Interviewer: The target is a DUF3888 domain-containing protein from Bacillales: MKKLFILFGLLLLVGCNNKEKEEDTFKFRDEIQAIIAIDQGPEPTDPQEIKNADEINIFVDAMQNADRYQGPVSDVGSRYKLEVTYKNDATETIDLWLFSSITGRFEVDDVKYSLNEKAIPKLINFLGK

The starting minibinder is: MSAEELREVMEEVEEILKILLEIKKRVKRSNLSSGSKAELIYSVEAPMEALEVFLKRGKWALASQ

Co-folded model of the target and the binder:
Amino acid sequence: MKKLFILFGLLLLVGCNNKEKEEDTFKFRDEIQAIIAIDQGPEPTDPQEIKNADEINIFVDAMQNADRYQGPVSDVGSRYKLEVTYKNDATETIDLWLFSSITGRFEVDDVKYSLNEKAIPKLINFLGK
Amino acid sequence: MSAEELREVMEEVEEILKILLEIKKRVKRSNLSSGSKAELIYSVEAPMEALEVFLKRGKWALASQ
Repeated sequence: MKKLFILFGLLLLVGCNNKEKEEDTFKFRDEIQAIIAIDQGPEPTDPQEIKNADEINIFVDAMQNADRYQGPVSDVGSRYKLEVTYKNDATETIDLWLFSSITGRFEVDDVKYSLNEKAIPKLINFLGK
Repeated sequence: MSAEELREVMEEVEEILKILLEIKKRVKRSNLSSGSKAELIYSVEAPMEALEVFLKRGKWALASQ
């Protein structure tokens, strides 16, 4: 009983005030085979399968140049769910928020990242078109 | 509040977002410590997202007219 409570409390502390050195930037696990972007908006488009290397690089550049974010967020659901398939067939799910040309973020495994303002328009132009 | 007043308020909110973006850029360019920058950037990015939600809900309200 007490050990479970202590473990639960430690997990909360790690999430909020963790001084452990975690990567300040996101890195994809491996070389990407494909990304499937699933529109979760009110009038969703069909899923987009992204296999072209230049198109995949739009996401790689945007996400690997984002900054770790540890502040509060809204309760709004993500605009896109990204299903990443790596060349070794491993998969990863990313939740993506694109609020405007200047405000966007993504989350991976409950870790939040803030997109920079140069990357957001490229993602919007590719996905929202 | 009328739909016209809501549109005016939403335009003001968009201008606030531009100011907040500029504040964020100034913090990033400053010579403060990494820890201080991170705390100040969180203080700017959180209200930016809240205002974006306001704009999203405002657009929805206008579309429901």

Where do they meet?

Designer: Mostly on target loops, around Y69 to V76 and F99 to T103, with strand residues R105 and S114 and helix residue E117 alongside. The binder's second helix supplies most contacts, helped by the first. Every structure and binding effect here is computed, so however believable, none is a measurement.

Interviewer: With that design as the reference, what about the binder edits K25Y, K28Y and E52W together?

Designer: On the first helix, K25 forms a salt bridge with target E117, and K28 grazes target D67. On the second, E52 rests against target F99 and T103 and hydrogen-bonds to S100 and T103. The variant is predicted to bind worse, with no reliable placement. Aromatic rings replace three charges, and no single edit can be blamed.

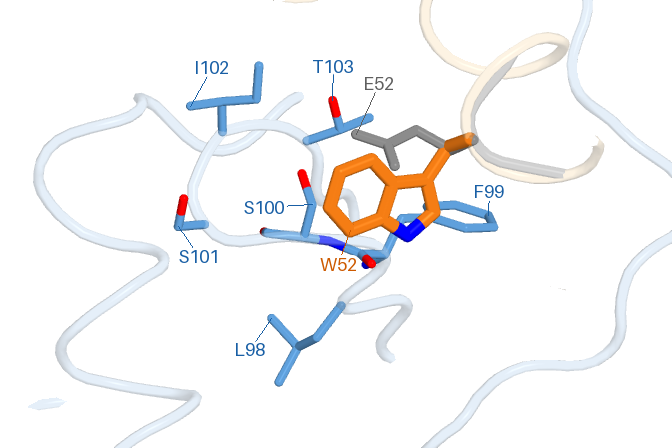
E52W overlaid on the earlier pose near target F99, S100 and T103, with the old side chain gray, the new one orange and target residues blue. Only one of the repeated predictions is pictured each time, with dashes for its possible hydrogen bonds; some don't hold up in repeat predictions, and the text doesn't count them.

Interviewer: And L21K, where the first-helix leucine lies against target I102 and E117?

Designer: Predicted binding is worse, and the pose becomes uncertain. Lysine might pair with E117, but it probably makes a poor cover for the greasy I102.

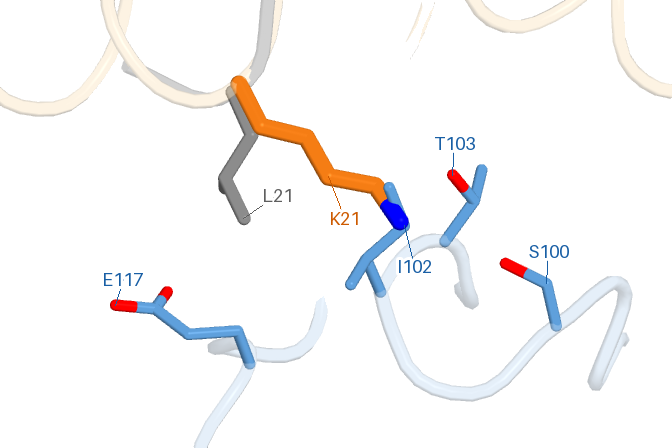
L21K overlaid on the earlier pose, with target I102 and E117.

Interviewer: M48 also contacts target I102, from the second helix. What does M48H do?

Designer: It is predicted to bind worse, without a dependable pose. A rigid, polar ring presumably fits against isoleucine less well than flexible methionine does.

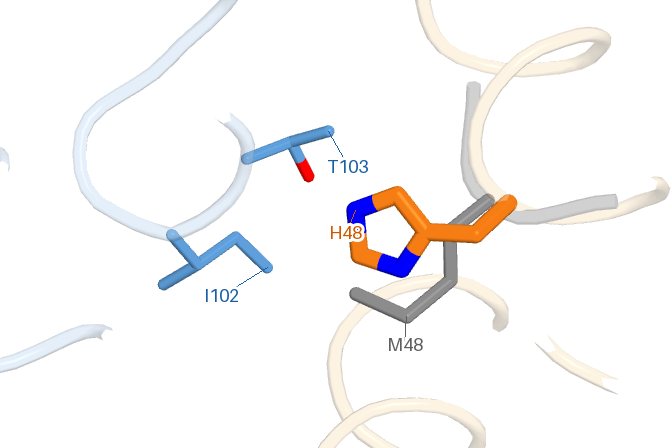
M48H overlaid on the earlier pose, beside target I102 and T103.

Interviewer: How about L17Y?

Designer: L17, on the first helix, only brushes target I102. With tyrosine, the prediction is worse binding and no settled pose. Such a light contact explains little, though the ring may crowd the loop or the binder's own helices.

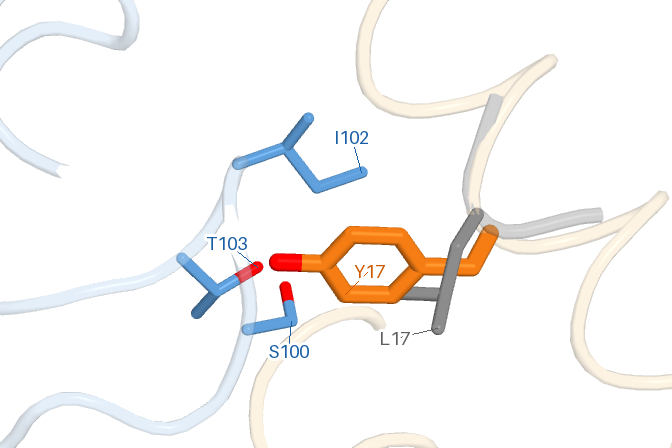
L17Y overlaid on the earlier pose, near target S100, I102 and T103.

Interviewer: Suppose E45M, E49M and R57L are combined on the second helix.

Designer: E45 touches target Y69 and hydrogen-bonds to S114. E49 sits against target V73, S74 and F99, hydrogen-bonds to the side chain and backbone of S74, and pairs with R105. R57 skims target D75. This variant is predicted to bind worse and cannot be placed with confidence. Losing those polar bonds is a plausible cause, but the edits are not separated.

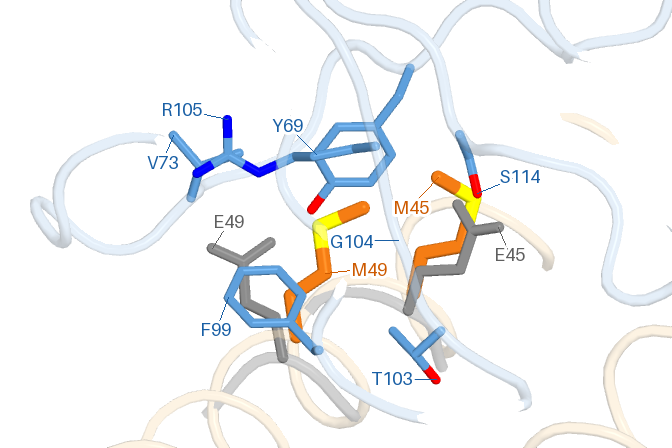
E49M and E45M, with target Y69, V73, F99, R105 and S114.

Interviewer: What of L17K, E49R and K56E?

Designer: L17 is at the fringe of target I102, E49 engages target S74 and R105, and second-helix K56 just reaches target V76. Worse binding is predicted, with no trustworthy pose. Arginine at 49 could repel R105, although either companion edit may contribute.

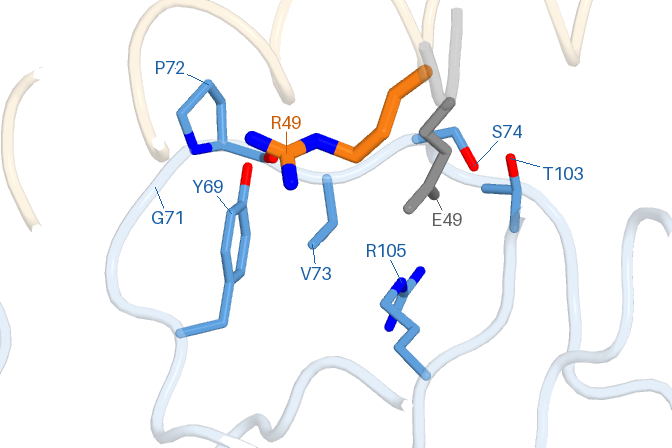
E49R overlaid on the earlier pose, near target V73, S74 and R105.

Interviewer: Take E52I alone. The glutamate touches target F99 and bonds to S100 and T103.

Designer: That variant is predicted to bind worse, and its position is unclear. Isoleucine could suit F99, but cannot accept hydrogen bonds from the serine and threonine.

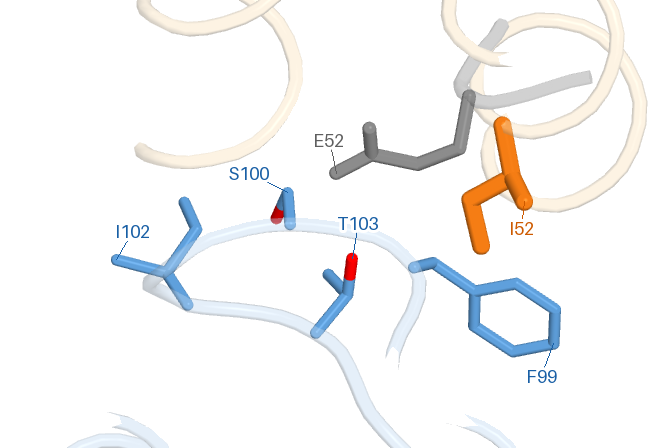
E52I, with target F99, S100, I102 and T103.

Interviewer: K28E reverses a charge that only grazes target D67. What happens?

Designer: Binding is predicted to worsen, and no convincing pose emerges. Two nearby acids may repel each other, since charges act beyond direct contact.

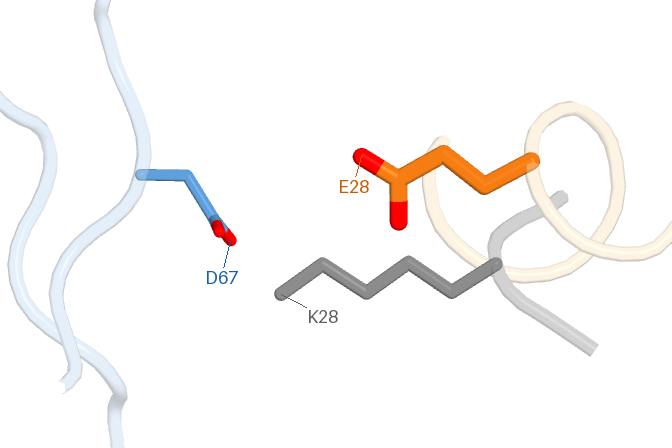
K28E, with target D67.

Interviewer: And E52L, again replacing the partner of target F99, S100 and T103?

Designer: Leucine is also predicted to bind worse, with the pose in doubt. It suits a helix better than isoleucine does, so the missing carboxylate is the likelier shared problem.

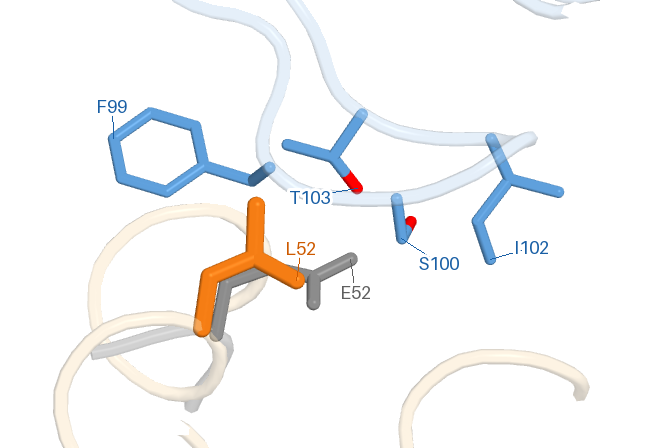
E52L overlaid on the earlier pose, beside target F99, S100 and T103.

Interviewer: What about Y42D?

Designer: Y42, on the second helix, lies along target Y69, Q70 and G71. The aspartate variant is predicted to bind worse and lacks a firm placement. A short, charged side chain probably cannot replace the ring's broad cover of that loop.

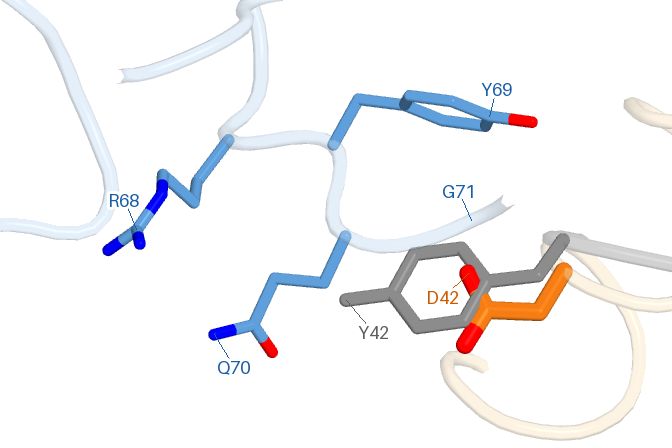
Y42D overlaid on the earlier pose, near target Y69, Q70 and G71.

Interviewer: How does K59E fare? That second-helix lysine has no lasting target contact.

Designer: It is predicted to bind far better and becomes the reference. E59 rests on target P42 and forms a salt bridge with R79, so an acid likely suits a spot where lysine faced a like charge. The pose also shifts. Binder E14 now touches target S100 and hydrogen-bonds to the side chain and backbone of S101. Meanwhile, binder Y42 leaves target Y69, E45 loses its bond to S114, and E49 leaves F99. The gain may reflect this whole rearrangement.

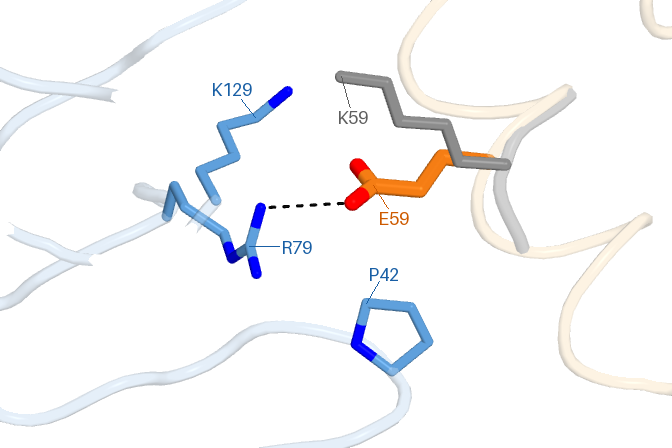
K59E, with the old binder overlaid on the new pose, near target P42, R79 and K129.

Interviewer: From that reference, what does K25G do to the lysine paired with target E117?

Designer: Predicted binding is about the same, so the edit is not kept. Glycine makes no steady contact, while binder L21 gains target T103 and E45 bonds to the backbone of target Q70. Either these compensate or the salt bridge contributes little.

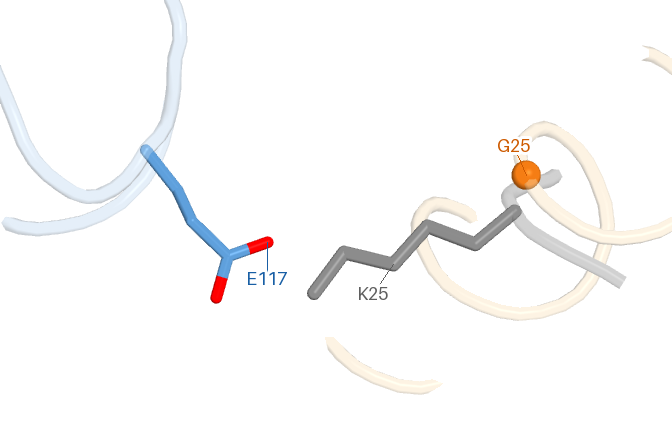
K25G, with target E117.

Interviewer: And E11A, E49D and V53A together?

Designer: First-helix E11 has no regular target partner. E49 now touches target P72 and S74 and hydrogen-bonds to S74, while second-helix V53 leans on target V76. The variant is predicted to bind better, and all three edits enter the reference. D49 keeps those contacts and adds V73, a bond to the S74 backbone and a salt bridge with R105. A53 only skims S74 and V76, and A11 stays clear. The shorter acid may fit more neatly, but no edit can take the credit alone.

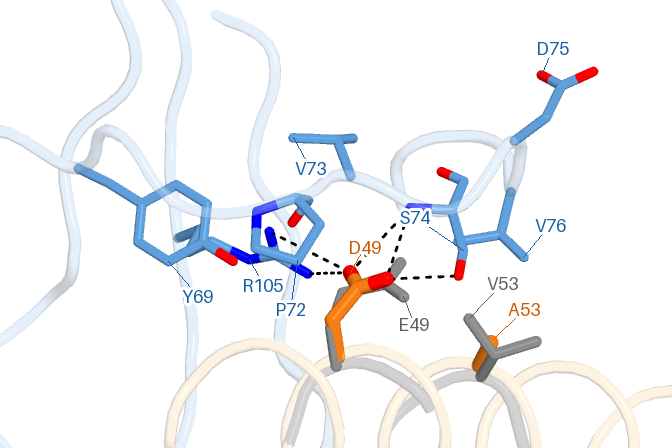
E49D and V53A, with target P72, V73, S74, V76 and R105.

Interviewer: What about A38S, at a second-helix position without a stable target contact?

Designer: The prediction is essentially unchanged, and the reference stands. Serine finds no partner either. Elsewhere, binder E14 gains target I102 as L21 loses it, Y42 touches target Q70, and E45 bonds to that residue's backbone, apparently with little net effect.

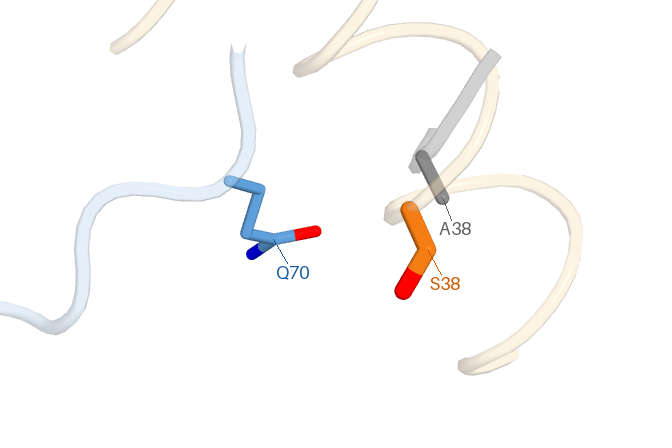
A38S, with target Q70.

Interviewer: S34, early in the same helix, also has no steady contact. What does S34D give?

Designer: Much the same predicted binding, so serine stays. Aspartate remains unpartnered, which may explain it. Binder A46 loses contact with target P72 at no evident cost.

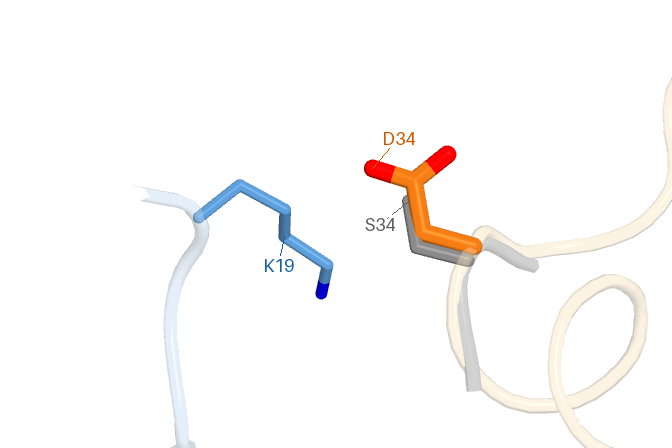
S34D, with target K19.

Interviewer: And G35E next door, where glycine holds no contact with the target?

Designer: It is predicted to bind about as well as the reference and is not adopted. The glutamate engages nothing on the target, presumably facing solvent.

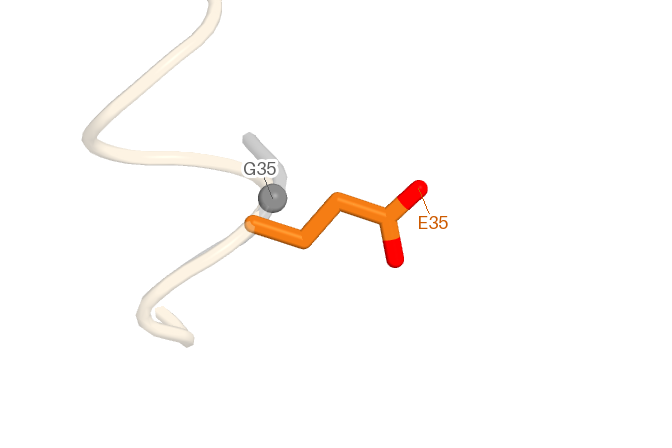
G35E, with no target residue close enough to draw.

Interviewer: How does E52F do?

Designer: In this reference, E52 lies against target F99 and T103, hydrogen-bonds to T103 and pairs with R105. The variant is predicted to bind far worse. Phenylalanine still touches F99 and T103 but makes neither polar bond. Binder E14 also loses its bonds to target S101, and A46 leaves target P72. As with the other replacements at 52, nonpolar contact seems unable to stand in for the carboxylate.

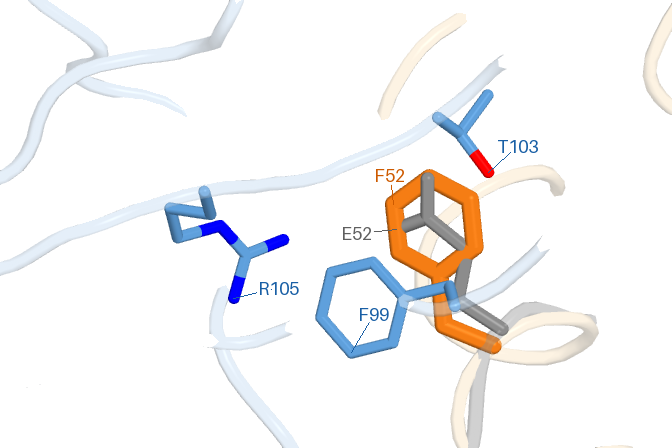
E52F, with target F99, T103 and R105.

Interviewer: What about K56A? The lysine now touches target V76 and hydrogen-bonds to the backbone of G77.

Designer: Better binding is predicted, making this the reference. Alanine retains the V76 contact without the hydrogen bond. Binder R57 also settles on V76, while A46 slips from target P72. A small side chain may let the helix sit more comfortably, or removing a positive charge near target R79 may help.

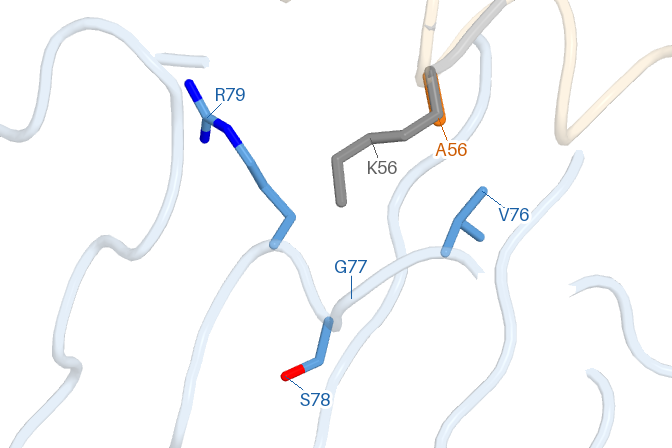
K56A, with target V76, G77, S78 and R79.

Interviewer: And A46R, where the second-helix alanine now only brushes target P72?

Designer: Predicted binding hardly moves, so alanine remains. Arginine does lie against P72, but gains no hydrogen bond or salt bridge, and the extra contact seems worth little.

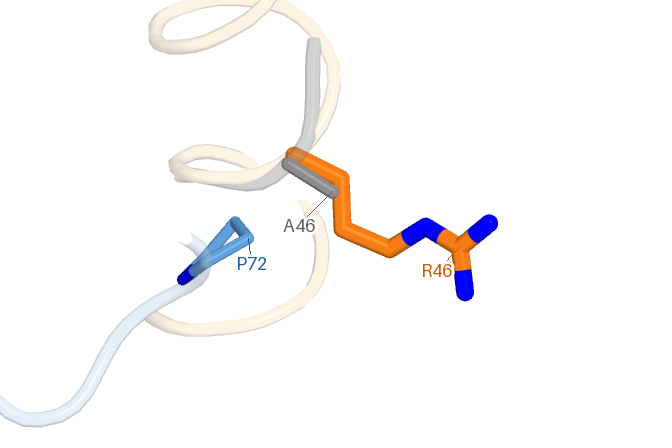
A46R, with target P72.

Interviewer: Which design is best overall?

Designer: The one carrying E11A, E49D, V53A, K56A and K59E. It is predicted to bind far better than the start, with a confidently modelled interface.

Its sequence is: MSAEELREVMAEVEEILKILLEIKKRVKRSNLSSGSKAELIYSVEAPMDALEAFLARGEWALASQ

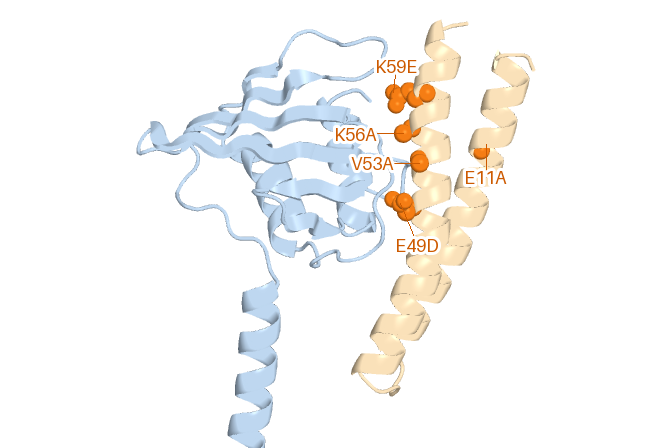
The whole final complex, with the target pale blue, the binder pale orange and side chains that differ from the start as orange spheres.

Interviewer: So what does this target want from a binder?

Designer: The predictions favor well-placed acids along the second helix: E59 facing target R79, E52 at T103 and R105, and D49 at S74 and R105. The evidence is clearest for 59 and 52, since 49 only changes alongside other edits. On the first helix, E14 bonds to target S101 and K28 pairs with D67.

Around those charges, the predictions favor L21 and M48 on the side facing target I102, tyrosine at 42 over target G71 and P72, and a small residue at 56 against target V76. Binder W60 and A63 extend the contact onto the loop around target P42. Positions 25, 34, 35, 38 and 46 tolerate the single edits tried there, without a predicted gain.

They argue against hydrophobic replacements at 52, lysine at 21, histidine at 48, tyrosine at 17 and aspartate at 42. They also disfavor matching the target's local charge, as with an acid at 28 near D67 or lysine at 59 near R79.